Target, a protein tyrosine phosphatase from Bacteriovorax stolpii: MKKVLFVCLGNICRSPAAEGAMVHLIKQKGLEAGFLIDSAGTSGFHEGDDPDHRMIAQAKLRNILLPSKSRPLLKSDFEKFDLIVCMDKSNFSNAKRIAEDEKHAAKLRMMTDYFQNEDLKKRFHEIPDPYYGSKKDFDLVLDLVLDACEGLLKKIHE

Starting binder, a nanobody (VHH): QVQLVESGGGSVQPGGSLRLSCVVSGYTFILIARGWFRQVPGKGLEWVSGILVEGDPTYYADSVKGRFTISQDNAKNTVYLQMNSLKPEDTAMYYCAAILYDYDKGNGYLYWGKGTQVTVSS

The site consisted mostly of target loops, with a helical edge. In the starting model, target F45 was surrounded by binder A33, W47, Y59 and I99, and target Y132 by binder I30, I32 and Y101. CDR3 also reached target L9, T42, D88, S90 and D129, while the framework met target N94, R97, I98 and E100.

All structures and effects on binding here were computed, and none was measured. Numbering runs sequentially along each chain and follows no antibody scheme. Edits always refer to the binder, and each variant was built on and compared with the reference, the best design up to that point.

Following P57R+I99M, the binder was predicted to bind about as tightly as the reference. In CDR2, P57 had no steady partner, whereas R57 formed a salt bridge with target D49. Binder Y59 lost its hydrogen bond to that same aspartate, so one interaction may simply have replaced another. In CDR3, M99 lay against target L9 and F45 as the isoleucine had. Neither edit was kept.

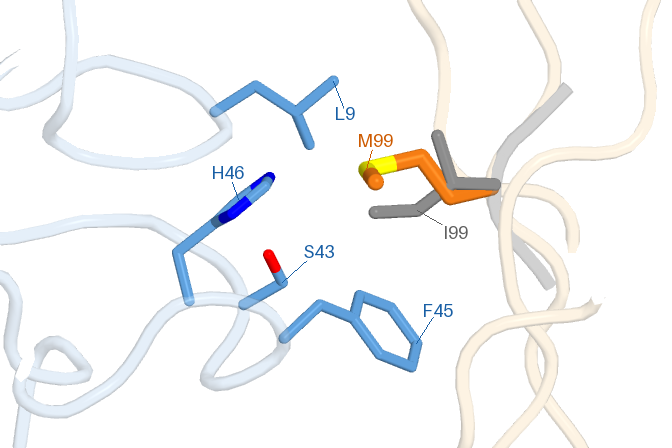
I99M near target L9, S43, F45 and H46, with the old side chain in gray, the new one in orange and target residues in blue. Only one of the repeated predictions is pictured each time, with dashes for its possible hydrogen bonds; the description keeps to bonds found in a majority of the models.

In silico, the Y101R+L110A variant's affinity fell far below that of the reference. Y101 had packed against target Y132 and L110 against target T42, but the variant could not be placed reliably. Trading an aromatic ring for a charge while shortening the leucine plausibly weakened both CDR3 contacts.

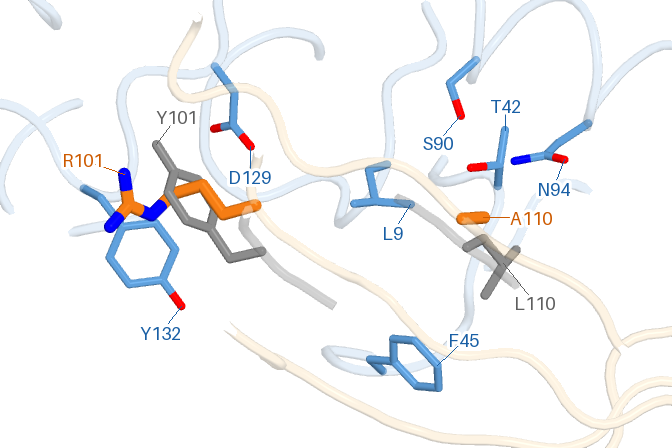
L110A and Y101R, with target L9, T42, F45, D129 and Y132.

Y59Q+G108N was expected to lower affinity sharply. Y59 had lain along target F45, H46 and E47, hydrogen bonding to D49 and the F45 backbone; Q59 kept only the F45 packing. In CDR3, G108 had bonded to target D129 through its backbone. N108 also bonded to D129 and touched target L9, but may have strained a loop suited to glycine. The two effects could not be separated.

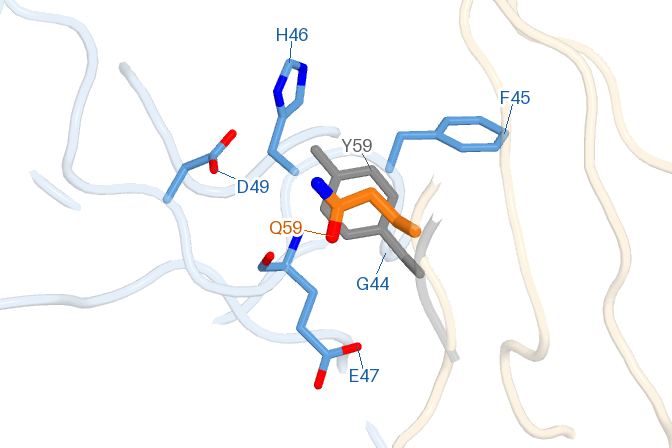
Y59Q beside target F45, H46, E47 and D49.

Applied to this binder, G35I+L110D was predicted to be highly detrimental, and it left no trustworthy pose. G35 in CDR1 had only grazed target F45. A branched side chain there may have crowded the interface, while aspartate at 110 put a charge where leucine had packed against target T42.

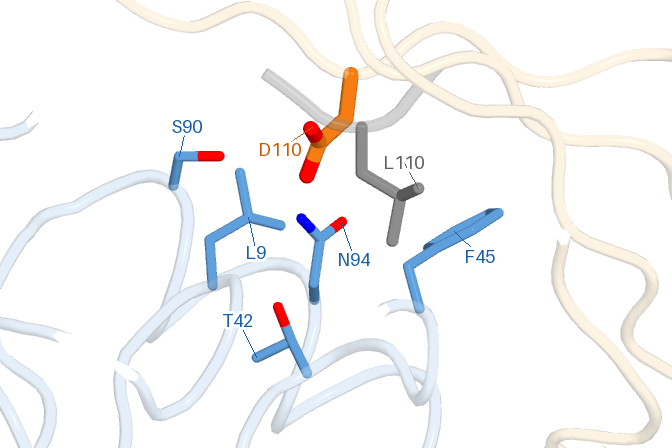
L110D laid onto the earlier design's pose, near target L9, T42, F45 and N94.

With I51F+L110H, the binder was predicted to bind much less tightly. I51 in CDR2 had made little contact with target F45, and the variant's placement was too uncertain to read. Alanine, aspartate and histidine at 110 had now each accompanied a large drop. That suggested a preference for leucine's nonpolar bulk, although each came with a second edit.

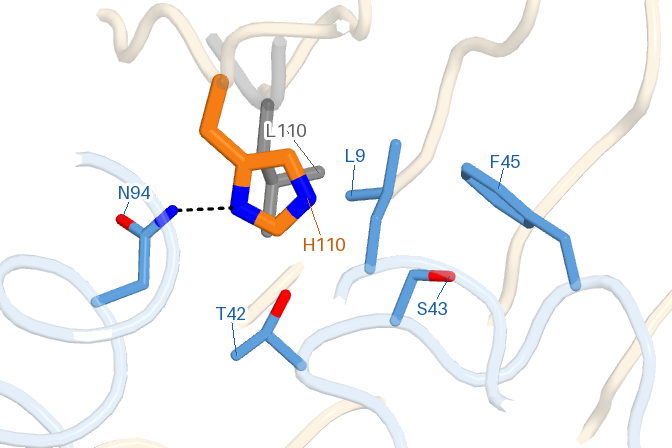
L110H among target L9, T42, S43, F45 and N94.

The computed affinity of the I30T+I51Y+Y101G+Y103W variant declined steeply, and no dependable pose emerged. I30 in CDR1 and Y101 had both rested on target Y132, while Y103 brushed it and I51 brushed target F45. Threonine and glycine removed much of the nonpolar surface around that tyrosine, a likely cost that the larger residues at 51 and 103 did not offset.

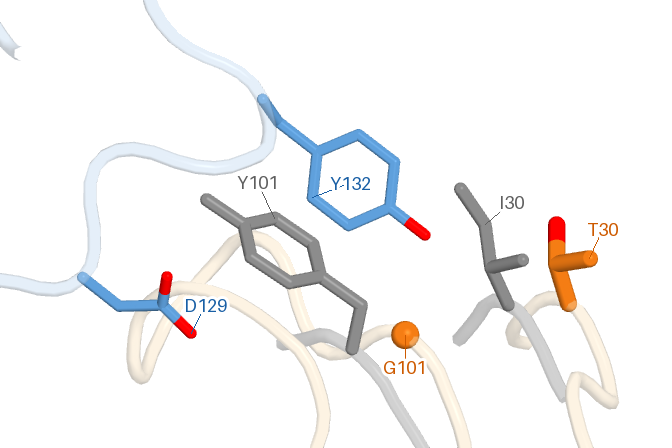
Y101G and I30T, with target D129 and Y132.

In silico, I30L+R34Y+Y101L+Y103E lowered affinity greatly, again without a reliable placement. Positions 30, 101 and 103 had faced target Y132, and R34 in CDR1 had been at the fringe of target F45. Leucine kept 101 hydrophobic but lacked a flat ring, and E103 added an acid in the region of target D129. Either could have contributed.

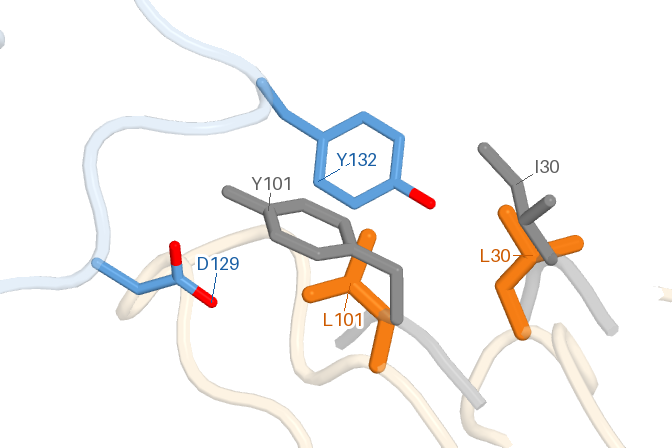
Y101L and I30L, with target D129 and Y132.

I32P+A33G was predicted to be neutral for binding. These CDR1 positions had packed against target Y132 and F45 respectively, and both contacts became marginal. Binder L52 gained packing with target H46, and binder I99 with target S43. Binder W47 exchanged its packing on S43 for a bond to that residue's backbone, while Y59 lost target H46 and D49. The gains and losses apparently balanced, and the reference stayed.

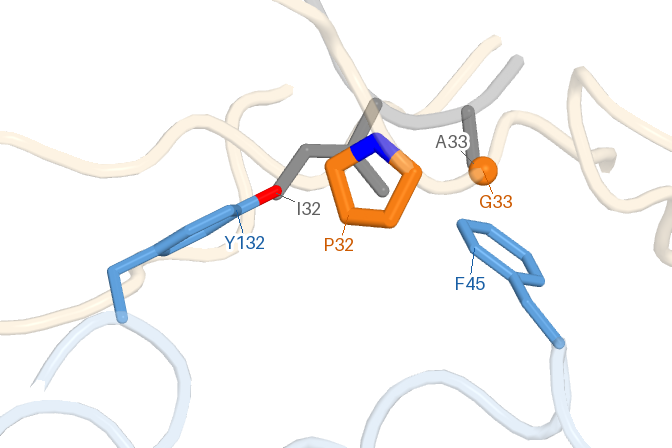
A33G and I32P beside target F45 and Y132.

Following I32V+N107Q, the binder was predicted to bind more tightly. V32 preserved the packing against target Y132. In CDR3, N107 had hydrogen bonded to target D88, whereas the longer glutamine reached the backbone of target I127. Binder Y101 and G106 both gained bonds to the backbone of target D129, and Y101 also packed against it. A closer fit along this loop may have outweighed the packing lost at target S90 and I98. This variant became the reference.

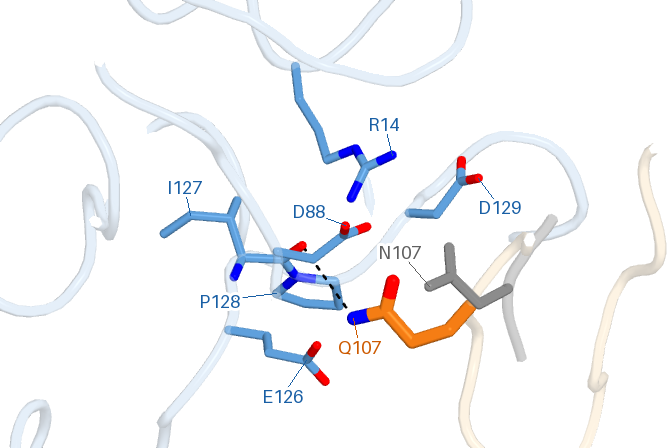
N107Q near target R14, D88, I127 and D129.

In silico, the G50Y+Y59W+Y101V+Q107R variant's affinity declined heavily. Y50 in CDR2 gained packing and a backbone bond at target F45, and R107 formed salt bridges with target D88 and E126 in place of the I127 bond. However, W59 gave up the tyrosine's contacts with target F45, H46 and D49, and V101 kept target Y132 but lost D129. The new charge pairs were not enough to rescue the combination.

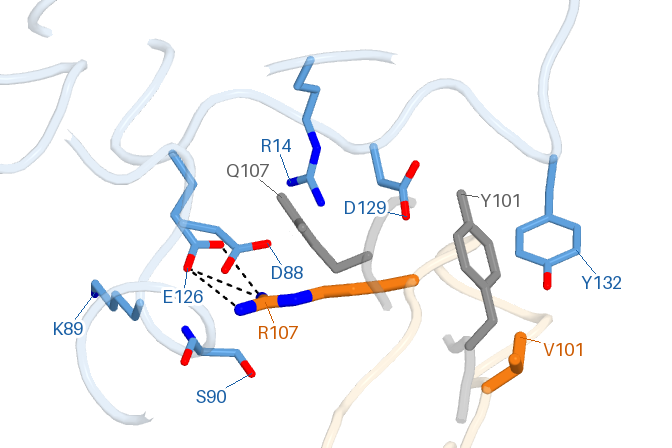
Q107R and Y101V, with target D88, E126, D129 and Y132.

R34Q+G35D+Y59V+Y109V was expected to raise affinity. D35 formed a hydrogen bond with target S43, which the glycine had not. V59 kept target F45 and touched E47 while releasing H46 and D49. Q34 had no steady contact, and V109 remained peripheral to target L9 and S90.

Elsewhere, framework L45 regained a backbone bond to target R97 and packing with I98, although binder Y101 lost target D129 and V32 lost target Y132. The S43 bond was a plausible source of the gain, but was not isolated. All four edits were carried forward.

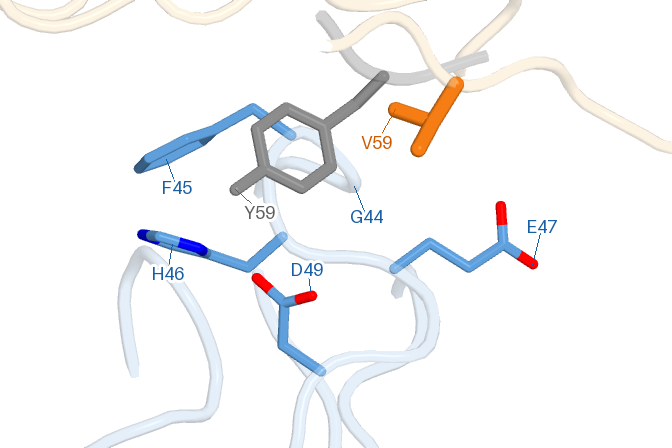
Y59V beside target F45, H46, E47 and D49.

Applied to this reference, A33P+Y101F+G106L+Q107V was predicted to be very damaging, and no reliable pose was found. A33 had packed against target F45, Y101 against target Y132, and Q107 against target D88 and D129, with G106 just touching D129. The CDR3 edits stripped polar groups and added hydrophobic bulk beside an acidic surface, which may have been a poor match. Proline could also have distorted CDR1.

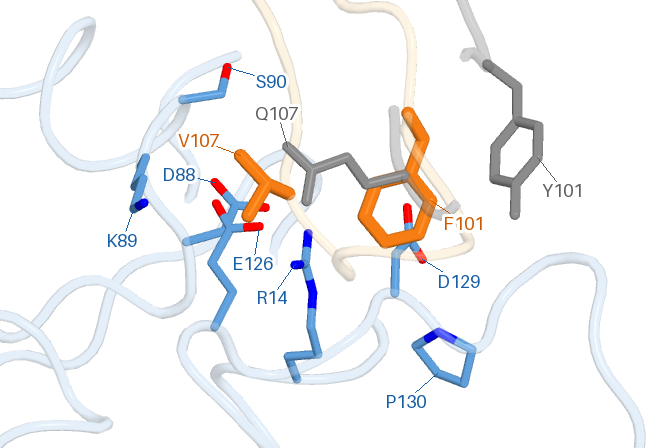
Q107V and Y101F laid onto the earlier design's pose, near target R14, D88, E126 and D129.

With P57R+G106K, the binder was predicted to bind more tightly. Unlike the proline, R57 engaged the target, forming a salt bridge with D49 and a bond to the E47 backbone. K106 turned a glancing contact into a backbone bond with target D129 and a salt bridge with target D137. Binder Y101 recovered its hold on D129, and Y103 settled against target Y132.

Both new positive charges thus found acidic partners. P57R had earlier been neutral alongside I99M, which pointed toward K106, but the background had changed too. Both edits entered the reference.

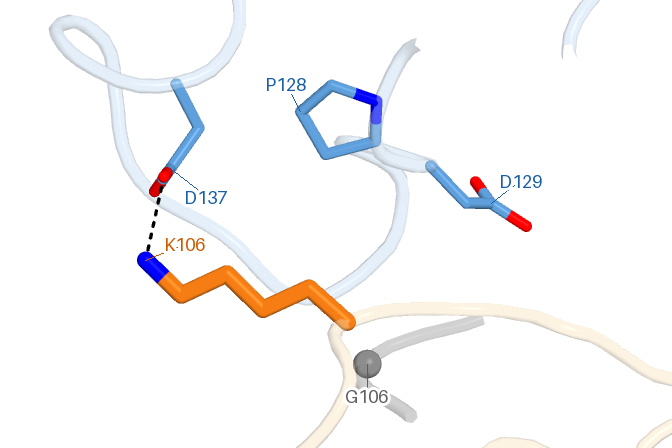
G106K with target P128, D129 and D137.

The modelled affinity of the L52M+Y101S+G108L+V109T variant declined relative to the reference. M52 kept the leucine's contacts with target F45 and H46. S101 hydrogen bonded to target Y132 but lost the ring's packing and its D129 contacts. L108 traded the glycine's D129 bond for packing against target L9 and Y132, and T109 let go of target S90. Binder K106 also lost D129 and D137, suggesting that these CDR3 contacts depended on one another.

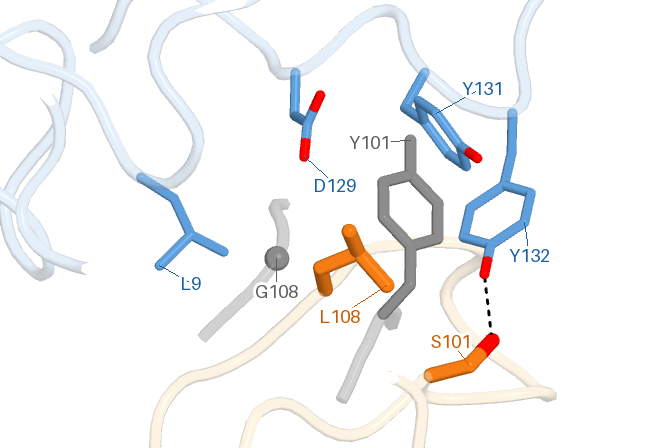
G108L and Y101S, with target L9, D129, Y131 and Y132.

In silico, R57K+V59Y left affinity essentially unchanged. K57 retained the salt bridge with target D49 but not the bond to the E47 backbone. Y59 spread across target F45, H46, E47 and D49 and hydrogen bonded to D49, where valine had touched only F45. Binder D62 came close to target E47, however, and that repulsion may have helped cancel the added contact. The edits were not kept.

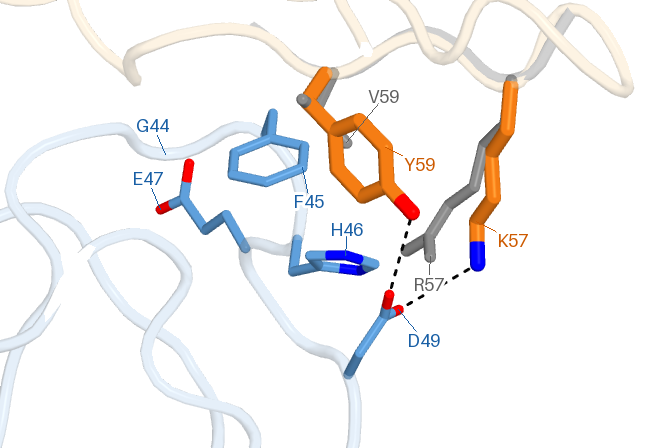
V59Y and R57K along target F45, H46, E47 and D49.

Y101N+K106T+Q107Y+G108N was predicted to be strongly detrimental. T106 lost the lysine's links to target D129 and D137. Y107 found no steady partner, whereas glutamine had bonded to target R14 and the I127 backbone and packed against D88. N101 and N108 both contacted target Y132, but neither held D129. The likely cost was the loss of most of CDR3's polar anchoring.

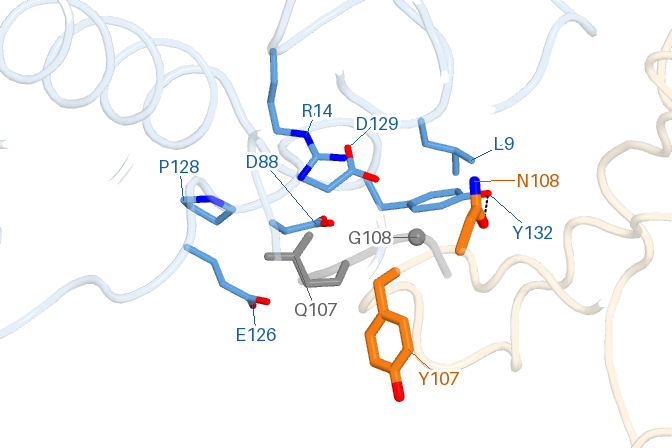
Q107Y and G108N, with target R14, D88, D129 and Y132.

Following Q107N+G108P, the binder was predicted to bind far more weakly. The shorter N107 bonded to the backbone of target D129 instead of reaching R14, D88 and I127. P108 packed against target L9 and D129 but lost the glycine's backbone bond, consistent with proline having no amide hydrogen to donate. Binder Y101 also lost D129, and K106 lost target D137. Since asparagine had served at 107 in the starting design, the proline was the stronger suspect.

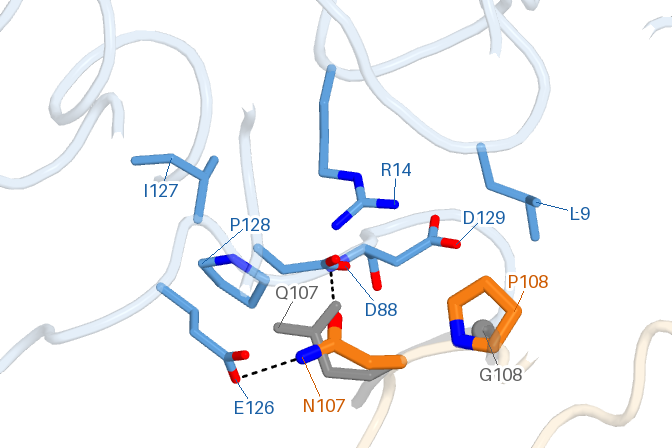
Q107N and G108P, with target L9, R14, D88, I127 and D129.

In silico, the I99L+Y103Q variant's affinity dropped far below that of the reference. L99 still packed against target L9 and F45. Q103 lost the tyrosine's contact with target Y132, and binder Q107 lost its bond to the target I127 backbone. A subtle shift of CDR3 was possible, but these contacts did not fully explain so large a drop.

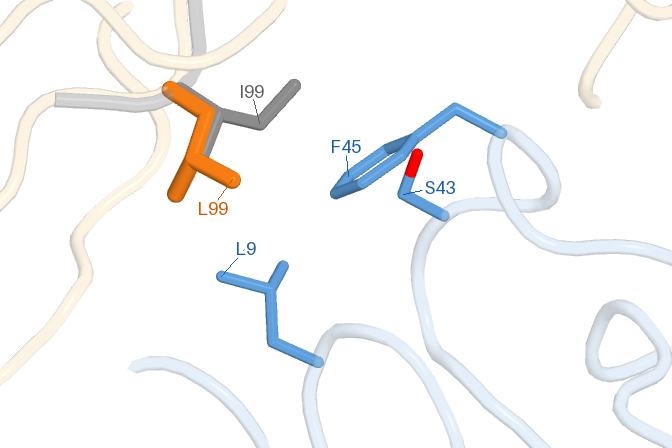
I99L beside target L9, S43 and F45.

The best design overall was the reference established by P57R+G106K. It carried I32V+R34Q+G35D+P57R+Y59V+G106K+N107Q+Y109V, had a confidently modelled interface, and was predicted to bind far better than the starting nanobody.

Final sequence: QVQLVESGGGSVQPGGSLRLSCVVSGYTFILVAQDWFRQVPGKGLEWVSGILVEGDRTVYADSVKGRFTISQDNAKNTVYLQMNSLKPEDTAMYYCAAILYDYDKKQGVLYWGKGTQVTVSS

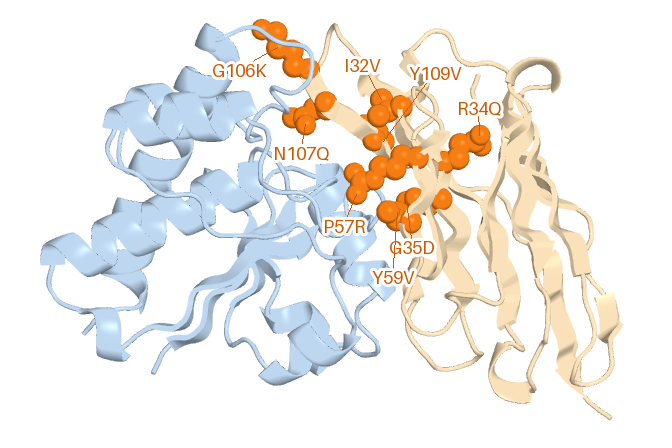
The final complex, with the target in pale blue, the binder in pale orange and side chains that differ from the start as orange spheres.

The predictions favored a binder that covered target F45 and Y132 with nonpolar side chains and held the target's I127–D129 loop with hydrogen bonds. Binder A33, L52, V59 and I99 covered F45, while I30, V32, Y101 and Y103 covered Y132. Along the loop, the preferred CDR3 had tyrosine at 101, lysine at 106 to reach target D137, glutamine at 107 to span target R14 and I127, and glycine at 108 for its backbone bond to D129. Leucine was favored at 110, against target L9 and N94.

Toward the other side of the site, the predictions favored a positive residue at binder 57 facing target D49, aspartate at 35 for target S43, and valine or tyrosine at 59. Framework L45 and W112, never edited, held the target helix around N94 and R97, and W47 rested on target G44 and P72.

The changes to avoid were replacements of binder Y101, Y103, G108 or L110, and departures from an amide side chain at 107. Every variant containing one was predicted to bind worse, even when it added packing or salt bridges. Because edits always came in groups, these preferences remained inferences about individual positions.